A nanobody against the signal recognition particle 19 kDa protein

The target was the signal recognition particle 19 kDa protein of a Candidatus Bathyarchaeota archaeon. All structures and binding outcomes described here were computed predictions, not measurements.

Target sequence: MRRRDEIVLWPAYFDLTKTRSQGRRVPKKLAKANPSVDDIAKALQSLNVPHRIVPDAAYPRIPYERKGMILVKKVMPKNKFIKEVAAKIESSRSISGARKT

Starting nanobody: QVQLQESGGGLVQAGGSLRLSCAASGRTSSIYMMGWFRQAPGTEREFVAAIEWRGGITYYADSVKGRFTISIDKAKNTVYLQMNSLKPEDTAVYYCAAIVRTGPDDYYVYWGQGTQVTVSS

Modelled complex:
């Protein structure tokens, strides 16, 4: 029963404002401050990966933050997958008003 | 390693009620959360409701708040969805989902086969 073809991704995995102990799973250069489930969903759409959002779900490591979770088909080993998604979040980010900061 | 069986679907008139059940079997000791999703023809599967297994915290899609209630029976490894004030827009196949912890920060998703709910006007 090869069944574990869907896994959960949490916004904290990609969050520049989180430490690794708080759940960040990518290097800071691949992370985004305060990423949303919508940011991750757009990256998954560009990778043509089926996914579903559970809004407001609490990440167990930070239960007071209700930023949702994403149920997603795993298309490669999880650590590589997380890094590919992170790269797409950065590359697909359209920075309207990016005059500076 | 988790199997889910939905039941309780059927045909009901608008304004009526139905209660869905989903029994989990197999390696159920690591269930983190269970919930319901639905899919109407020609649409993507959408979130309906979920409940955290340990704390009992519930989550609802805006379209069902106040009408649907999710609950659990831990002894039977079963989640329920009480659906009241049903509307034709609630017509869909309802899928049970179980989110299972398989490592310190790793969660996998198991799906049931679905049960049809049809709300006639």
């Amino acid at each position: 029963m090869r069944r574990r073809d869907e896994i959960v991704l949490w916004p904290a995995y990609f969050d520049l404002t989180k430490t690794r102990s708080q759940g960040r799973r990518v290097p800071k250069k691949l992370a985004k401050a305060n990423p949303s489930v919508d940011d991750i969903a757009k990256a998954l759409q560009s990778l043509n990966v089926p996914h579903r959002i559970v809004p407001d779900a609490a990440y167990p490591r930070i239960p007071y933050e209700r930023k949702g979770m994403i149920l997603v088909k795993k298309v490669m080993p999880k650590n590589k997958f997380i890094k590919e998604v992170a790269a797409k979040i950065e590359s697909s980010r359209s920075i309207s008003g990016a005059r500076k900061t | 390693q988790v199997q889910l069986q939905e039941s309780g679907g059927g045909l009901v008139q608008a304004g009526g009620s139905l209660r869905l059940s989903c029994a989990a079997s197999g390696r159920t000791s690591s269930i983190y959360m269970m919930g319901w999703f639905r899919q109407a023809p020609g649409t993507e599967r959408e979130f309906v409701a979920a409940i955290e297994w340990r704390g009992g915290i519930t989550y609802y899609a805006d379209s069902v708040k106040g009408r649907f209630t999710i609950s659990i029976d831990k002894a039977k490894n079963t989640v329920y969805l009480q659906m009241n004030s049903l509307k034709p827009e609630d017509t869909a196949v309802y899928y049970c989902a179980a989110i299972v912890r398989t490592g310190p920060d790793d969660y996998y998703v198991y799906w049931g086969q679905g049960t049809q709910v049809t709300v006639s006007s």

Residues are numbered sequentially along each chain, not by an antibody scheme. In the starting design, the binder's CDR3 ran alongside a target strand, with Y107 and V109 pairing backbone to backbone with target V8 and E6. Binder D105 and D106 faced the target's basic R25, R61 and K78. The framework residues F37, F47 and W111 covered a patch around target V54 and L71, while CDR1 reached target W10 and P60 and CDR2 met target D56, A57 and R66. Each variant was compared with the parent sequence, meaning the best design up to that point.

1. The first variant combined I57S and Y59W in CDR2. Binder I57 had only grazed target R66, while binder Y59 had hydrogen-bonded to it and rested on target D56 and A57. The pair came out ahead in the prediction and became the parent sequence. S57 now bonded to R66, W59 kept the packing and bonded to the D56 backbone, and binder D105 gained a backbone hydrogen bond to target K78. Neither substitution could be credited separately.

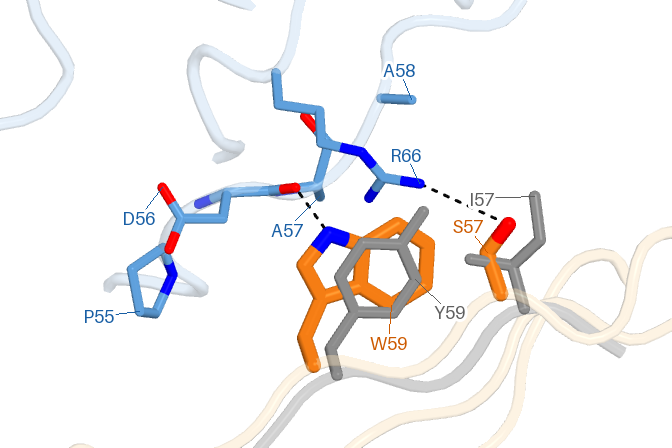
Y59W and I57S near target D56, A57 and R66, with old side chains gray, new ones orange and target residues blue. The close-ups each come from a single predicted structure, whose polar contacts are dashed; only those that persist from model to model count as bonds in the text.

2. W59L replaced the tryptophan that lay on target D56 and A57 and bonded to the D56 backbone. Leucine was superior by the score and was carried forward. It kept the packing without the hydrogen bond, and binder W111 gained packing against target E6. A smaller side chain may have fitted this loop more easily.

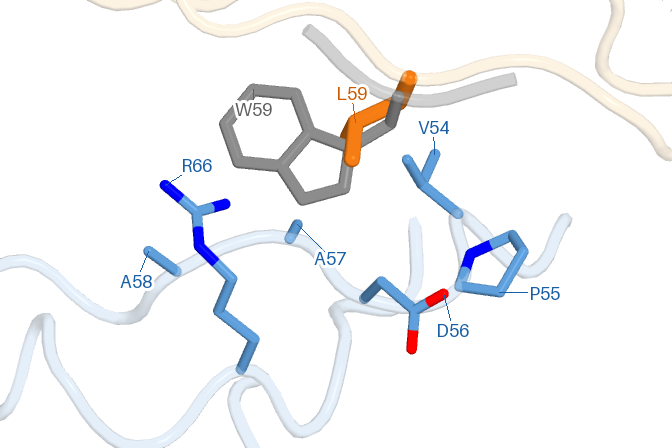
W59L beside target D56, A57 and R66.

3. E52N and Y107F were made together. Binder E52 had formed a salt bridge with target R66, and Y107 had paired with the target V8 backbone while lying against V8, W10 and P60. This variant came out behind. N52 found no stable partner, whereas F107 kept the tyrosine's contacts. Binder R101 also reached target P60, and Y110 left target R3. The cost could not be assigned to either substitution from this pair.

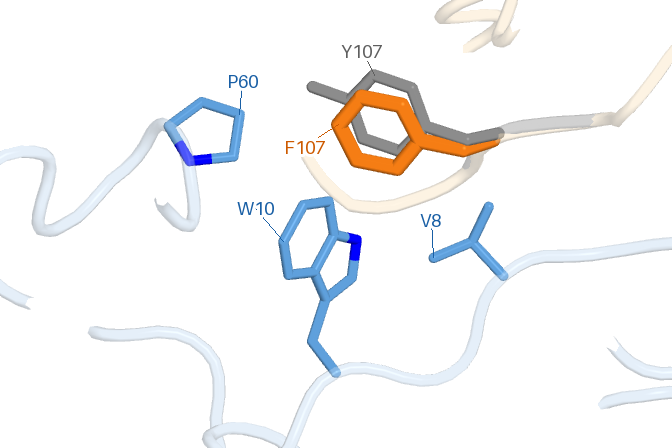
Y107F with target V8, W10 and P60.

4. M33I altered a CDR1 residue that only brushed target M69. The prediction was essentially unchanged, and the parent sequence stayed. I33 settled against M69 and binder I99 reached target V8, but this extra nonpolar contact brought no evident advantage.

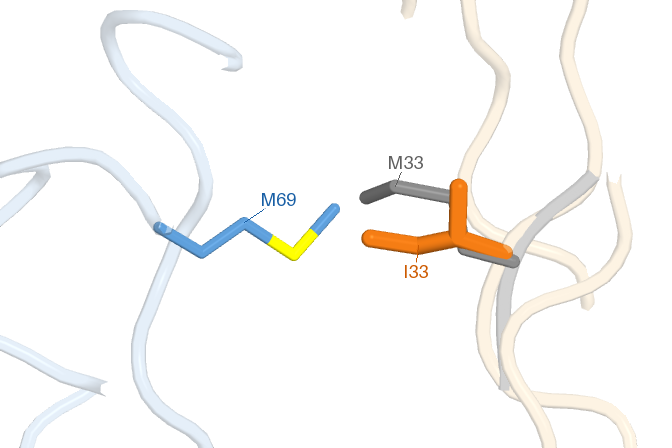
M33I next to target M69.

5. D105G was paired with Y107K. Binder D105 had formed salt bridges with target R25 and R61 and further bonds with target Y13 and Y59, while Y107 had lain on target V8, W10 and P60. The variant was far inferior by the score. It had no reliable predicted pose. Removing an acid from a basic site and placing a charge on a nonpolar patch were both plausible causes.

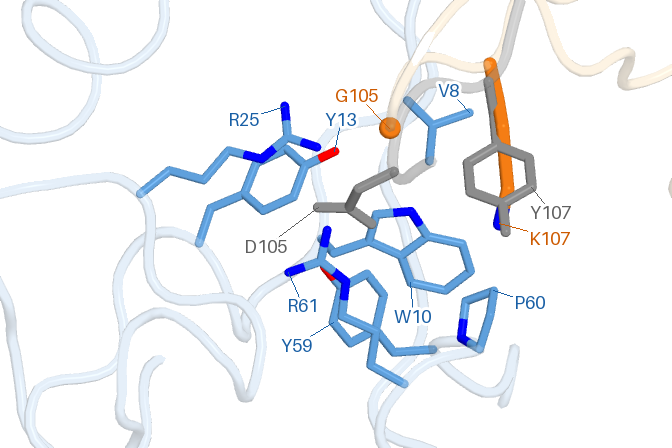
D105G and Y107K with target V8, W10, Y13, R25, Y59, P60 and R61.

6. Y107F alone removed just the hydroxyl from the ring lying on target V8, W10 and P60. It fell far behind in the prediction, and the model could not place the binder with confidence. The contacts did not explain this, since the hydroxyl had no identified partner and phenylalanine had kept the same contacts in variant 3. Both results nevertheless favored tyrosine.

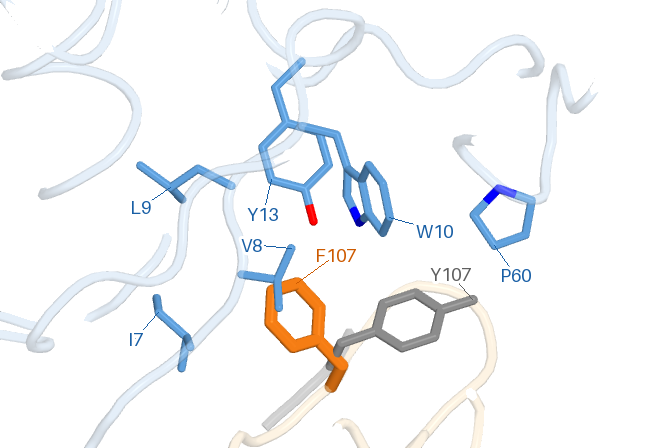
Y107F laid onto the earlier design's pose, near target V8, W10 and P60.

7. I99Y put an aromatic ring in place of the CDR3 isoleucine that rested on target M69 and L71. By the score, this was much inferior. The binder adopted a different pose, with Y99 bonding to the backbone of target N48 and lying against P50. The original site probably had too little room for tyrosine.

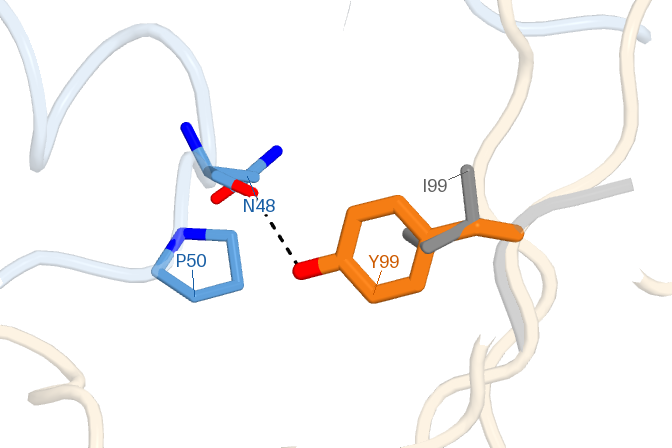
I99Y near target N48 and P50, with the old binder laid onto the new pose.

8. Y32F changed the CDR1 tyrosine that lay against target W10 and P60 and hydrogen-bonded to the target A58 backbone. The variant came out behind its parent. F32 preserved the packing but lost the bond, and binder V109 slipped off target I7. The hydroxyl probably helped to fix the ring against the target loop.

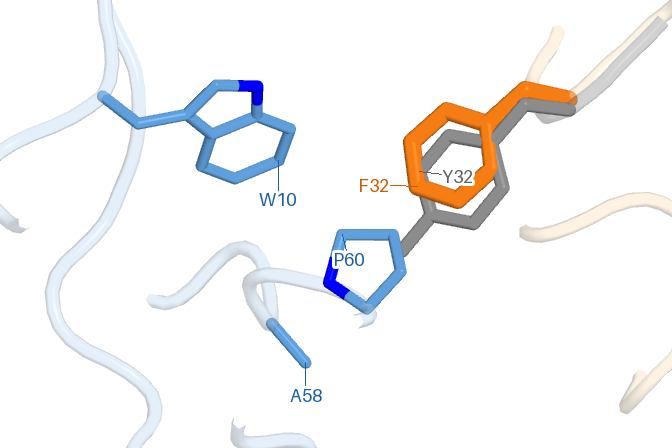
Y32F with target W10, A58 and P60.

9. L59M accompanied D106Q. Binder L59 had covered target D56 and A57, and D106 had formed salt bridges with target R25 and K78. Together the substitutions came out far behind, leaving no trustworthy pose. Neutralizing an acid between basic residues was the likelier cause, although the pair did not isolate it.

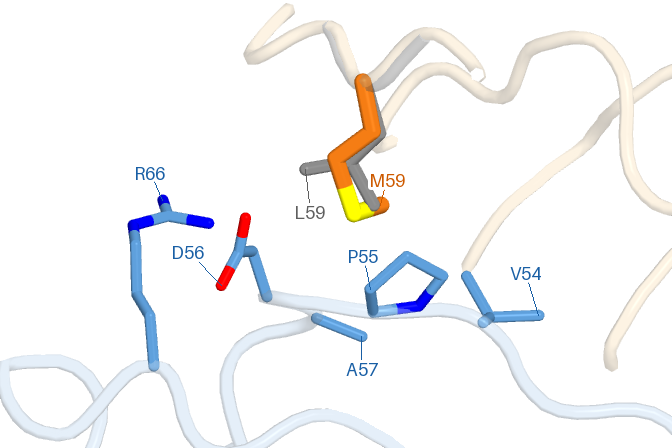
L59M laid onto the earlier design's pose, near target D56, A57 and R66.

10. Y32W and L59R replaced the tyrosine that touched target W10, A58 and P60 and the leucine on target D56 and A57. The result was greatly inferior by the score. W32 retained the packing and reached target M69 but lost the A58 bond. R59 bonded to the D56 backbone but brought its positive charge close to target R66. The salt bridges from binder E52 to R66 and from D105 to target R25 also disappeared. Repulsion, added bulk or both may have been responsible.

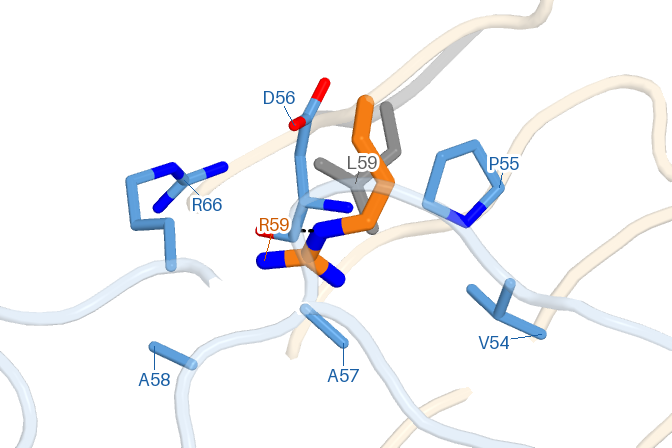
L59R beside target D56, A57 and R66.

11. D105Y exchanged the aspartate held among target Y13, R25, Y59 and R61 for a large neutral residue. The prediction put it far behind the parent sequence. The pose shifted, and Y105 kept only a backbone bond to Y13 and packing on R61, while binder E52 lost its salt bridge. This basic, polar site seemed better suited to a small acid than to a ring.

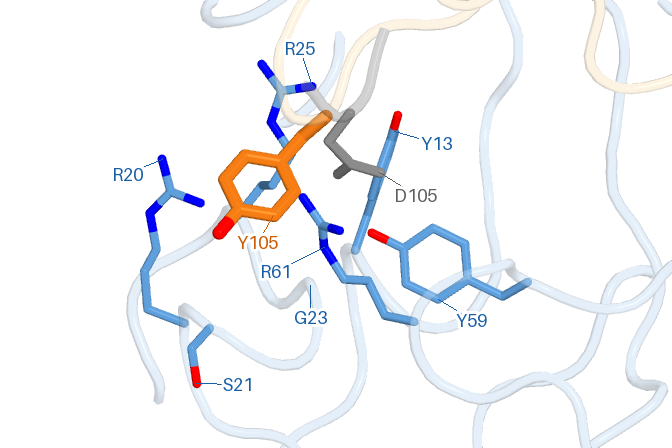
D105Y with target Y13, R25, Y59 and R61.

12. D106G removed the side chain that bridged target R25 and K78. This variant was far inferior by the score, and no dependable pose emerged. Glycine may have loosened the loop, but the similar result with glutamine in variant 9 pointed to the loss of negative charge as a shared cause.

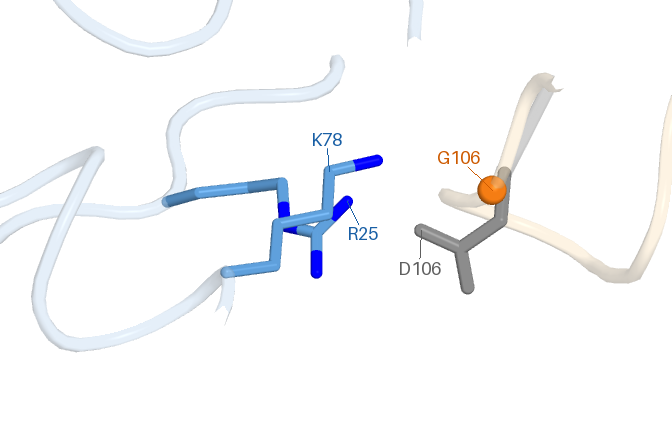
D106G laid onto the earlier design's pose, with target R25 and K78.

13. Y108N shortened the CDR3 residue that lay against target R3, R4 and I7. It came out ahead and became the new parent sequence. N108 made only glancing contact with target D5, E6 and I7, and binder Y110 left R3. With contact reduced, the reason was uncertain, but the ring may have crowded the target's N-terminal segment.

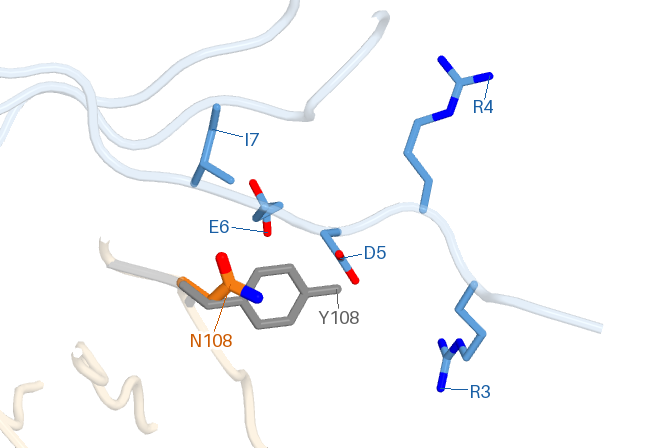
Y108N alongside target R3, R4, D5, E6 and I7.

14. L59N put a polar side chain of similar size in place of the leucine on target D56 and A57. The two were about level by the score, so leucine was retained. N59 only skimmed target V54, P55 and D56. Close packing here appeared dispensable, and modest size may have mattered more than hydrophobicity.

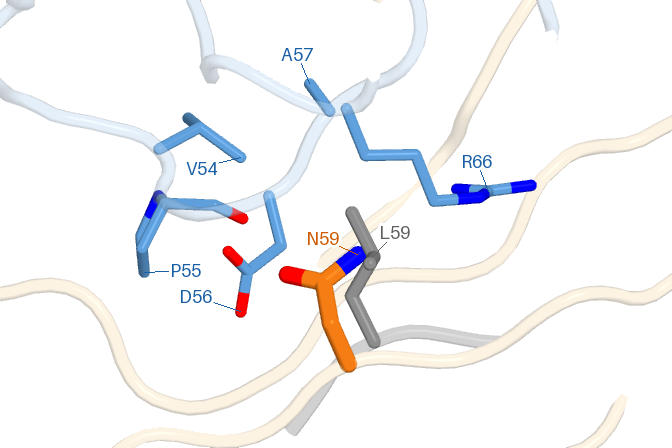
L59N near target V54, P55, D56 and A57.

15. V109H changed the valine that paired with the target E6 backbone and nestled against E6, I7 and L71. The variant finished far behind in the prediction, without a credible pose. Valine favors an extended strand, and the larger, more polar histidine probably fitted poorly where the two chains met.

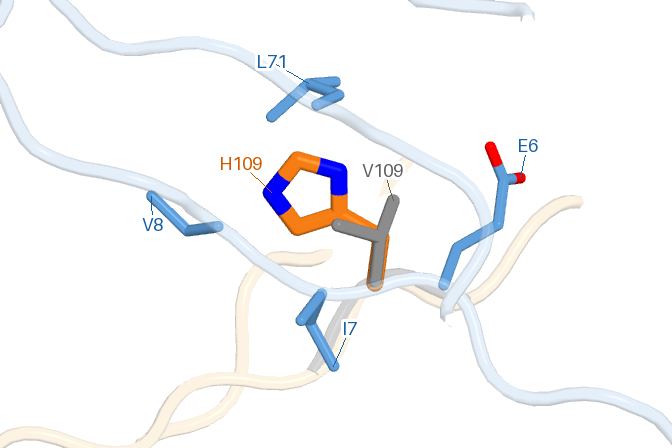
V109H laid onto the earlier design's pose, with target E6, I7, V8 and L71.

16. I99L moved the branch point of the side chain that touched target V8, M69 and L71. Leucine was inferior by the score. It kept V8 and M69 but lost L71. Binder Y32 also left target W10, E52 lost its salt bridge, and D105 lost its backbone bond to target R25. Together with variant 7, this suggested a site selective for shape as well as size.

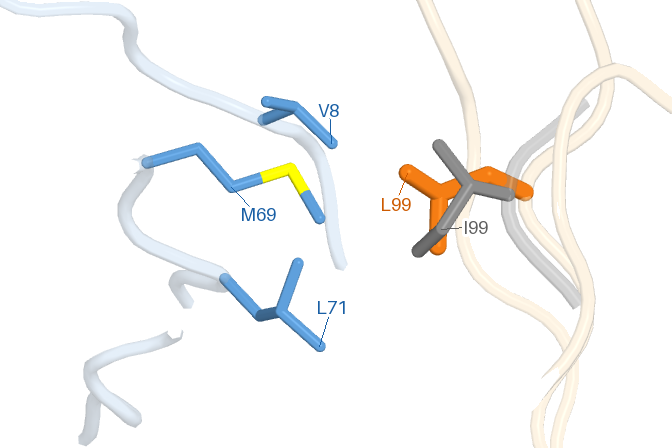
I99L with target V8, M69 and L71.

17. E52N, now alone, neutralized the binder glutamate paired with target R66. It came out roughly even, and the parent sequence stood. N52 had no lasting contact, and binder D105 lost its packing on target Y13 and its salt bridges with R25 and R61. The contacts did not explain why these losses cost so little. The result did suggest that Y107F had been the main burden in variant 3.

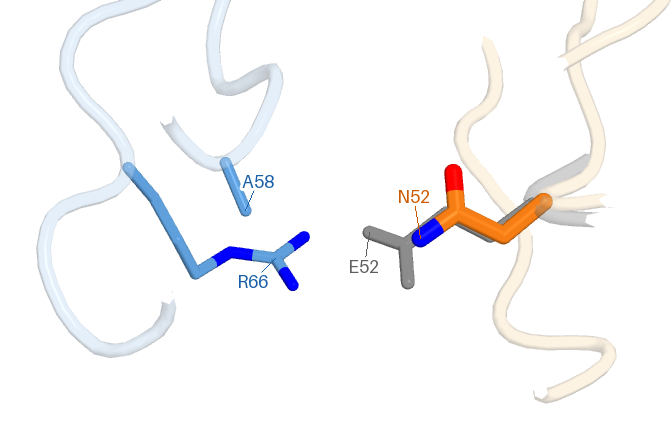
E52N near target A58 and R66.

18. N108G removed the side chain that lightly touched target D5, E6 and I7. The score showed no real difference, and asparagine was kept. G108 still grazed E6 and I7, although binder V109 lost its packing on I7. The gain in variant 13 therefore probably came from removing tyrosine rather than from anything asparagine supplied.

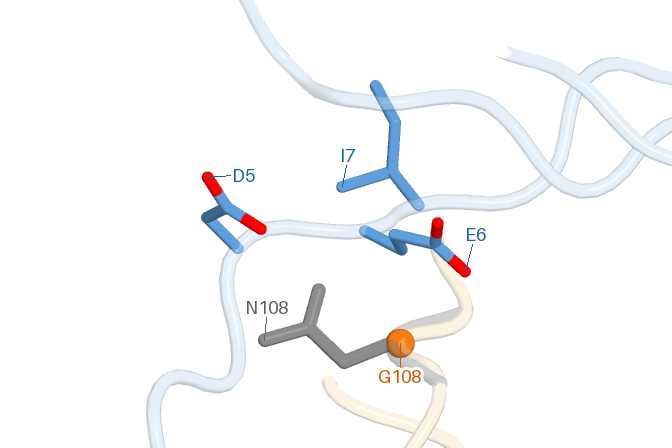
N108G beside target D5, E6 and I7.

The best design overall was variant 13, which carried I57S, Y59L and Y108N relative to the start. It came out far ahead of the starting design, and its interface was predicted with confidence.

Final sequence: QVQLQESGGGLVQAGGSLRLSCAASGRTSSIYMMGWFRQAPGTEREFVAAIEWRGGSTLYADSVKGRFTISIDKAKNTVYLQMNSLKPEDTAVYYCAAIVRTGPDDYNVYWGQGTQVTVSS

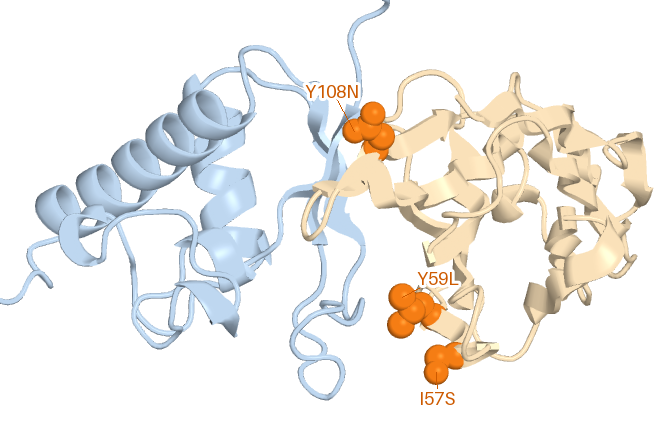
The final complex, with the target pale blue, the binder pale orange and side chains that differ from the start shown as orange spheres.

For this target, the predictions favored an interface built around CDR3. They preferred aspartates at binder positions 105 and 106, facing target R25, R61 and K78, and tyrosine at 107 and valine at 109, paired with the target strand at V8 and E6. Isoleucine at binder position 99 suited target V8, M69 and L71, and tyrosine at 32 offered both a ring for target W10 and P60 and a hydroxyl for the A58 backbone. Binder F37, F47 and W111 covered the patch around target V54 and L71 but were never varied.

At the margins, the predictions favored less bulk: leucine or asparagine at binder position 59, and asparagine or glycine at 108. Isoleucine at 33 and asparagine at 52 were tolerated, while serine at 57 was never assessed alone. They argued against replacing either CDR3 aspartate, enlarging positions 99 or 109, making even conservative substitutions at 32, 99 or 107, and, more tentatively, bringing a positive charge close to target R66.